# Tuning a minibinder against single-stranded DNA-binding protein

Single-stranded DNA-binding protein coats and protects exposed DNA during replication and repair. The site in question here was a stretch of its beta strands and adjoining loops, rich in arginines and dotted with aromatic side chains.

Target sequence: MAMATLNKVTLIGYLGRDPERRTTAAGDAVAQFTLATTENWRDKATGEKKQSTEWHRVVLYRKLAEIAGEYLKKGSLVYVEGRLQSRKWVGKDEQERITVEIVADDLRMLGAKPAQHEEAPAAETAEGSDANGTAKDNESRAHRYDFEDDAIPF

The binder was an 81-residue protein with three helices.

Starting sequence: GLEERFKALYDEFVDAAEEFLEFEKREPNSEKARRLQIEMQFAFIFAQHVKEAIKKGALTEKQLKEFEADLERFKKLLAAQ

Folding the sequences together gives this model.
């Protein structure tokens, strides 16, 4: 029996750069940005304050990509919800390599608005009423593998 | 044909990606490394679109040029400074 599974990532952080946006041959928007999350704690042995920043690569498709490219800038504070996706590729030495990204399903702008585009509250438009009415987002399906398409699709 | 051009471009992409991995070992988490990672992932996305089009017998010049453009951006950034 297949068991129910969950692949979910939830992040709140700051954009490291303006989003990069491209358009596919089919006319679909794709966007990416990096998101910084910072952890603070105190070393129990020394009492010293510690800080660590993790950089996350976020990929957005279609409407979310358009919203990100239109309204987000370096330093924007956002909430991101999505899933992990691994891409496998094989180098010239036939070694398998893996890169990981987060495919966004939900994006919310938080806090101060560095771009001042307030007349278009993008998050509500992106989430509640995608024009196709059905989430026809082939790129967001967790069962799509990269072009290495190995014999084991899991 | 278009498929043969893709194979040659993809070989160039793999070479560039391996060069990036060596750069990343030297300067992990640098601003340049993060930019290169983004460009590399765009190239992967468009390469996948080309591979899917080849499987369907429907590869177009436009799709191949998308991949080529992303590859060129990746290579240019990799060679900078």
């Amino acid at each position: 029996m297949a068991m129910a599974t969950l692949n979910k990532v939830t992040l709140i952080g700051y954009l490291g750069r303006d989003p990069e946006r491209r358009t596919t041959a089919a006319g679909d928007a794709v966007a990416q940005f990096t998101l910084a999350t910072t952890e603070n704690w105190r070393d129990k042995a020394t009492g010293e304050k510690k800080q660590s920043t993790e950089w996350h690569r976020v990929v957005l498709y279609r409407k979310l990509a358009e919203i990100a490219g239109e309204y987000l800038k370096k330093g924007s504070l956002v909430y991101v919800e999505g899933r992990l996706q691994s891409r496998k590729w094989v180098g010239k030495d036939e070694q398998e390599r893996i890169t990981v990204e987060i495919v966004a399903d939900d994006l919310r702008m938080l806090g101060a608005k560095p771009a001042q585009h307030e007349e278009a509250p993008a998050a509500e438009t992106a989430e509640g009423s995608d024009a196709n009415g059905t989430a026809k987002d082939n790129e967001s399906r967790a069962h799509r593998y990269d072009f290495e398409d190995d014999a084991i699709p899991f | 044909g278009l498929e043969e051009r893709f194979k040659a471009l993809y070989d160039e992409f793999v070479d560039a990606a391996e060069e990036f991995l060596e750069f990343e070992k030297r300067e992990p988490n640098s601003e340049k490394a993060r930019r290169l990672q983004i460009e590399m992932q765009f190239a992967f996305i468009f390469a996948q679109h080309v591979k899917e089009a080849i499987k369907k017998g429907a590869l177009t010049e436009k799709q191949l040029k998308e991949f080529e453009a992303d590859l060129e951006r990746f290579k240019k950034l990799l060679a900078a400074q």

Helix 1 lay against the target's W89, G91, K92 and R97. Helix 2 crossed the strands bearing target R22, Q32, R57 and R87, while helix 3 reached R22, T24 and A25.

Nothing was measured in a lab, and every structure and outcome below is a computed prediction. Each variant was compared with the baseline, meaning the best design up to that point.

## E18D and L21F

In helix 1, the binder's E18 rested on target W89, G91 and K92, hydrogen-bonded to the K92 backbone and formed a salt bridge with R97. Its neighbor L21 touched target W89 and R97. If I had to sum up the prediction for this pair in a word, it'd be worse.

The variant could not be placed reliably on the target. A shorter aspartate may have fallen short of its partners, or phenylalanine may have crowded them.

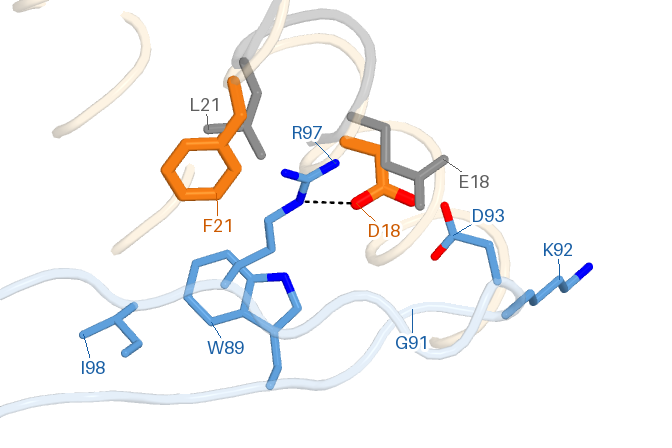
E18D and L21F near target W89, K92 and R97, with old side chains in gray, new ones in orange and target residues in blue. Throughout, dashed lines are the polar contacts of just the one model drawn; the text counts only contacts that most of the models share.

## Q37D

The binder's Q37, in helix 2, lay against target R57. There was reason to expect that Q37D made binding weaker.

An acid beside an arginine sounds attractive, but no dependable model of the complex emerged. Aspartate is shorter than glutamine and less comfortable in a helix, which may have outweighed any attraction.

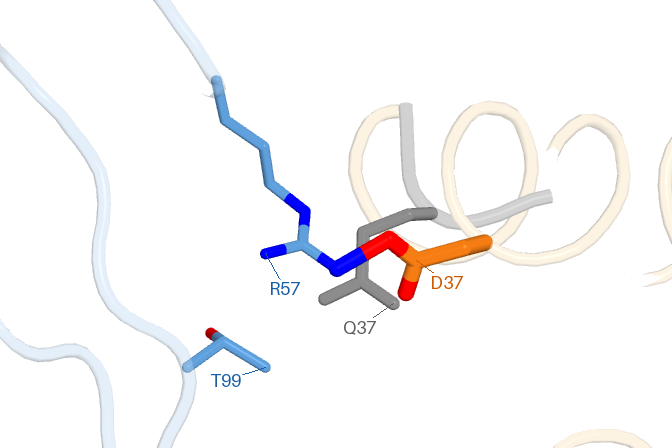
Q37D beside target R57 and T99.

## A17Y and F42Y

The binder's A17 touched target W89 from helix 1, while F42 in helix 2 spread across target E20, R22, V30, A31 and Q32. With tyrosine at both positions, predicted binding showed a large loss relative to the baseline.

The new contacts were too uncertain to read. Tyrosine may have been too big to replace alanine, or its hydroxyl may have been hard to bury where F42 sat.

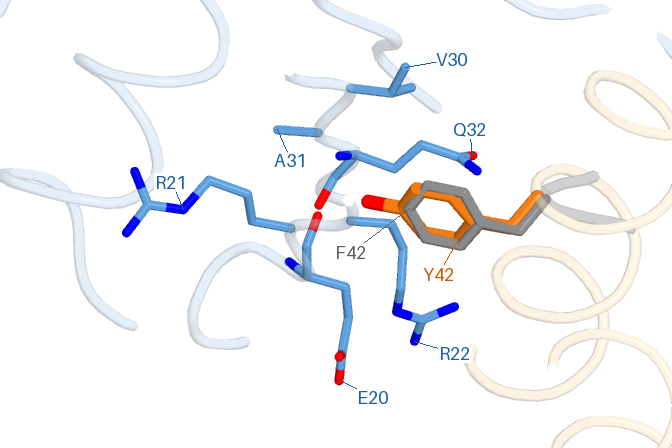
F42Y among target E20, R22, V30 and Q32, with the variant laid onto the baseline's pose.

## D11L and A17L

In helix 1, the binder's D11 had no consistent partner, and A17 sat against target W89. In a word, the prediction for putting leucine at both was worse.

How this variant would dock remained unclear. Both variants that enlarged A17 lost ground, suggesting little room beside W89, although each carried a second mutation.

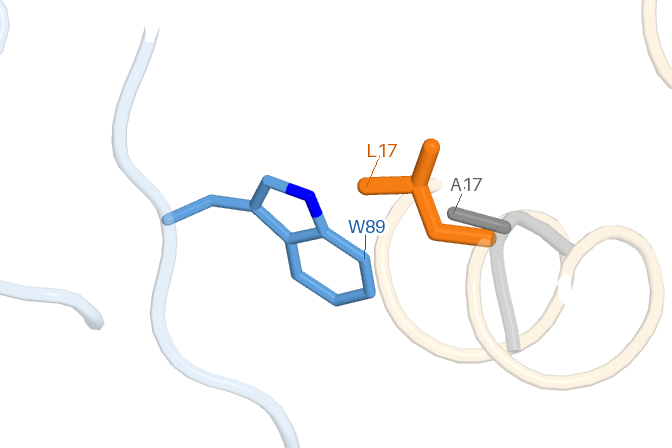
A17L next to target W89.

## D70N

The binder's D70, in helix 3, formed a salt bridge with target R22. There was reason to expect that D70N left binding about the same, so the baseline stayed.

N70 hydrogen-bonded to R22 instead. Elsewhere, binder F44 gained contact with target K88, and binder H49 left target T24. A neutral polar partner apparently served this arginine about as well as a charged one.

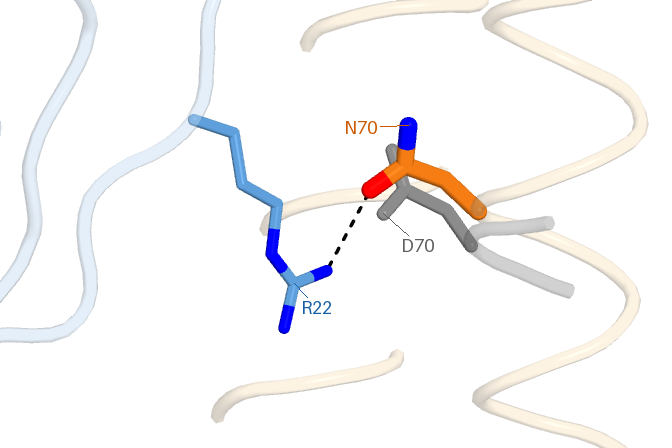
D70N beside target R22.

## Q41Y and F42E

In helix 2, the binder's Q41 touched target Q32, and F42 covered the adjoining patch around target R22 and V30. Modelled binding for this variant fell far below the baseline.

No trustworthy arrangement was found. Glutamate would remove a broad ring and bring negative charge near target E20, a plausible cost, though the bulky Y41 could also have contributed.

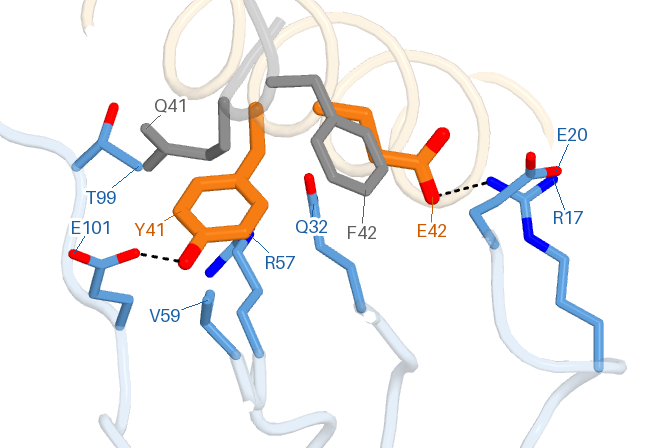
F42E and Q41Y with target E20, Q32, R57 and E101.

## M40H

The binder's M40, in helix 2, only grazed target T99. My one-word summary of the prediction for M40H would be worse.

The binder's placement became uncertain, and so slight an original contact doesn't explain the loss. Perhaps flexible, helix-friendly methionine fitted where a rigid polar ring could not.

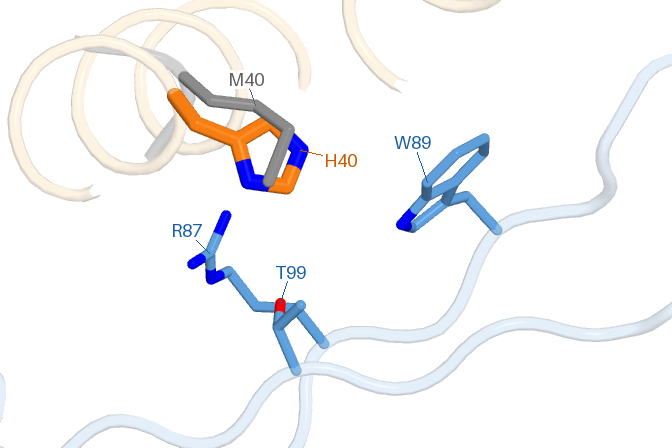
M40H near target R87, W89 and T99.

## E66L

The binder's E66, in helix 3, lay on target T24 and A25 and hydrogen-bonded to the A25 backbone. There was reason to expect that E66L made binding much stronger, and it became the new baseline.

L66 gave up the hydrogen bond but kept both packing partners, and binder F46 gained contact with target T23. Threonine and alanine offer methyl groups and no charge, so leucine probably suited them better than a carboxylate that had to shed water.

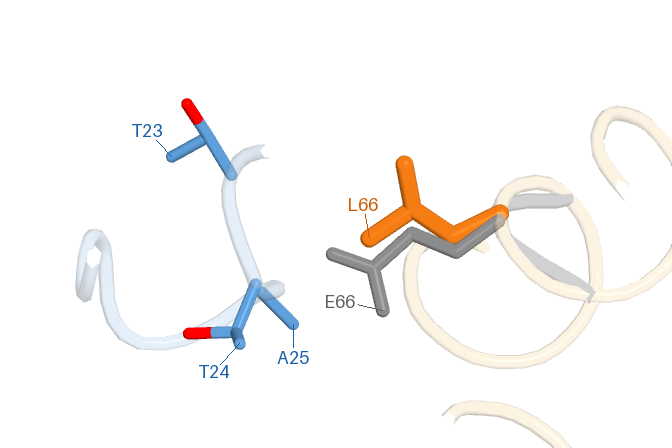
E66L against target T23, T24 and A25.

## F44Y

The binder's F44, in helix 2, leaned on target R87 and W89. Predicted binding for F44Y showed a large loss against the new baseline.

Y44 kept R87 and hydrogen-bonded to the backbone of target K88, but no longer packed against W89. Satisfying the hydroxyl may have drawn the ring away from a more valuable aromatic contact.

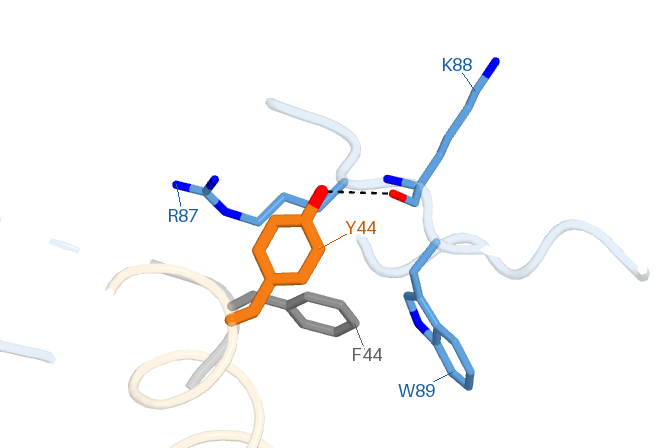
F44Y with target R87, K88 and W89.

## R35E and L66N

The binder's R35, in helix 2, pressed against target R17 despite their like charges, while L66 covered target T24 and A25. Summing up this prediction took two words: far worse.

E35 made a salt bridge with R17, but N66 merely brushed target T23, T24 and A25. Given the effect of E66L alone, losing the leucine was the likelier cause, and the charge swap's own value remained unknown.

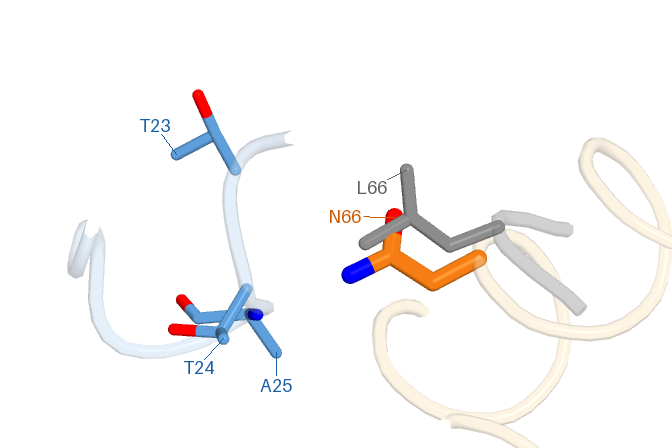
L66N near target T23, T24 and A25.

## L21E and Q41N

In the baseline, the binder's L21 touched target W89 and R97, and Q41 hydrogen-bonded to target E101. There was reason to expect stronger binding from this pair, and both mutations were carried forward.

E21 left W89 and formed a salt bridge with R97, which binder E18 gave up. N41 hydrogen-bonded to target Q32, R87 and E101 and packed against Q32 and R57. The binder's D11, M40 and F44 also picked up target K92, W89 and K88, respectively. Either the new charge pairing or the richer polar network could have driven the gain.

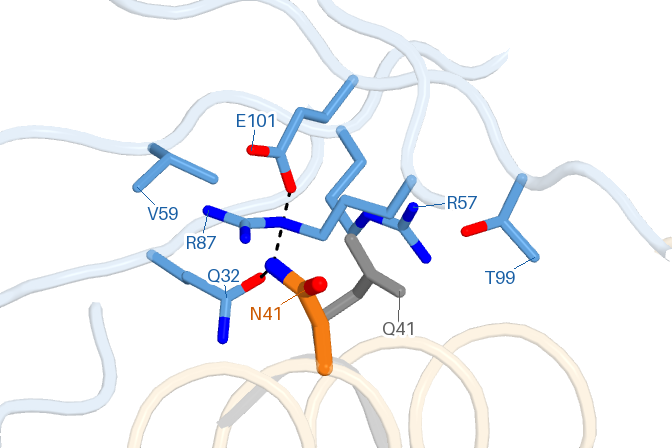
Q41N among target Q32, R57, R87 and E101.

## M40A and F42Q

The binder's M40 now rested on target W89, and F42 spanned target E20 to R22 and V30 to Q32. For computed binding, the result of replacing both was a large loss.

The complex was too uncertain to interpret. Both mutations removed nonpolar surface, which probably mattered. Every variant that replaced F42 fared far worse, though none changed it alone.

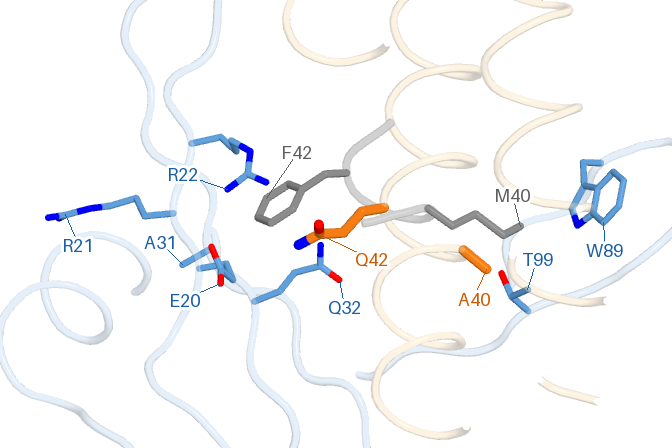
F42Q and M40A near target R22, Q32 and W89, with the variant laid onto the baseline's pose.

## E31Y and L66P

The binder's E31, in helix 2, formed a salt bridge with target R17, and L66 sat on target T24 and A25. In a word, the predicted outcome was worse.

Y31 packed against R17 and hydrogen-bonded to it, whereas P66 hardly reached the target. Binder V14 and M40 lost target W89, and binder N41 lost target R57. Proline likely cost packing and strained helix 3, although the missing salt bridge may have counted too.

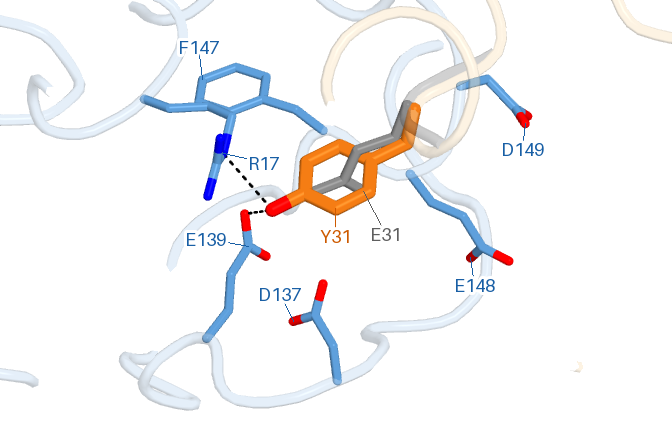
E31Y with target R17, F147 and E148, with the old binder laid onto the new pose.

## E39L and Q48E

In helix 2, the binder's E39 paired with target R22 but sat close to the like charge of target E20. Binder Q48 only skimmed target R87. There was reason to expect that these mutations strengthened binding, and both joined the baseline.

L39 made little contact, while E48 formed a salt bridge with R87. Binder N29 and D70 gained packing against target W55 and R22, respectively, as binder M40, F44 and I45 lost some. Relief of repulsion near E20, the new salt bridge or both may have helped.

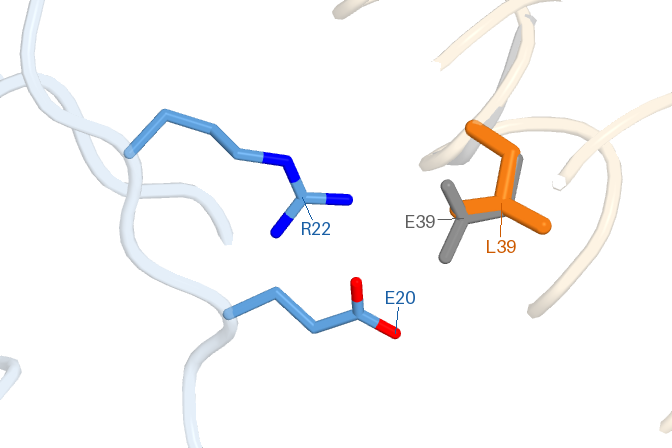
E39L beside target E20 and R22.

## I38E and K55R

In helix 2, the binder's I38 nestled against target E20, Q32, F33 and T34, with a backbone hydrogen bond to Q32. Binder K55 had no lasting contact. Predicted binding for this variant came out below the baseline.

E38 held on to Q32 and gained a salt bridge with target R17, but lost its other packing and sat near the negative E20. Binder R55 still had no steady partner, so I38E was the likelier cause.

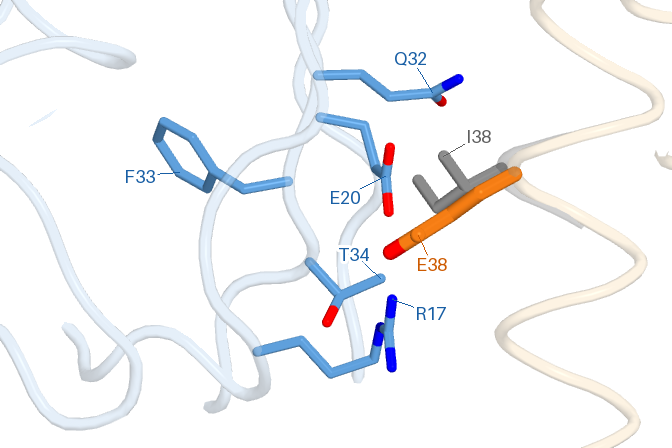
I38E among target R17, E20, Q32 and T34.

## I45W

The binder's I45, in helix 2, lightly touched target V30, V59, Y61 and R87. If I had to give the prediction for I45W one word, it'd be worse.

W45 packed against target T24, V30 and Y61, but binder F42 lost target A31, and binder F46 and H49 lost T24. The large ring seemed to make its contacts at its neighbors' expense.

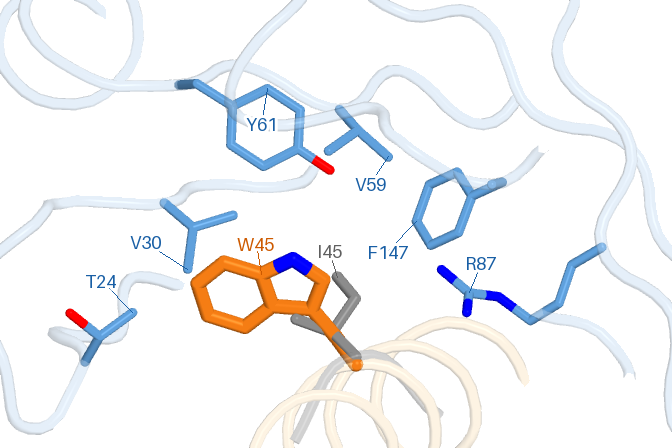
I45W with target T24, V30, V59 and Y61.

## The design with L21E, E39L, Q41N, Q48E and E66L

The best design combined these five mutations. Its predicted binding was far better than the start's, and its interface was modelled with confidence.

Final sequence: GLEERFKALYDEFVDAAEEFEEFEKREPNSEKARRLQILMNFAFIFAEHVKEAIKKGALTEKQLKLFEADLERFKKLLAAQ

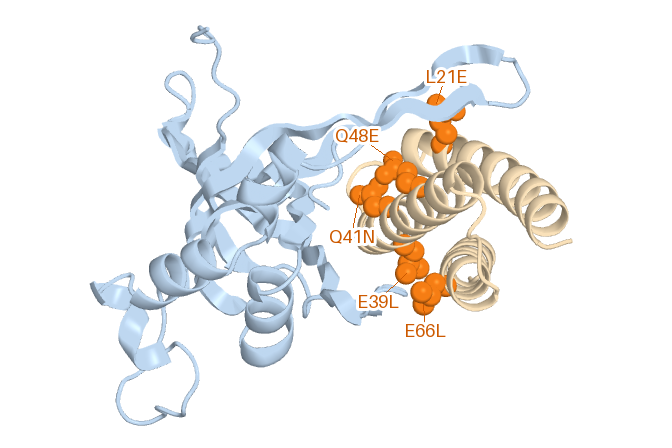
The final complex, with the target in pale blue, the binder in pale orange and side chains that differ from the start as orange spheres.

## What this target wants from a binder

The predictions favored a nonpolar center on helix 2, with I38 and F42 over the strands around target Q32, and F44 against target R87 and W89. The clearest single gain came from leucine at binder position 66, on target T24 and A25. Keeping the binder's small A17 and flexible M40 also looked preferable.

Around that center, they favored acids facing basic residues, with binder E21 at target R97 and binder E48 at target R87. A short amide at binder position 41 and an uncharged residue at 39 accompanied those gains, though all four were tested only in pairs. Binder position 70 accepted either an acid or an amide.

The predictions disfavored variants that replaced F42, added a hydroxyl to F44, enlarged A17 or I45, or put acids at binder positions 37 or 38. Above all, they cautioned against trading central nonpolar packing for an extra hydrogen bond or salt bridge.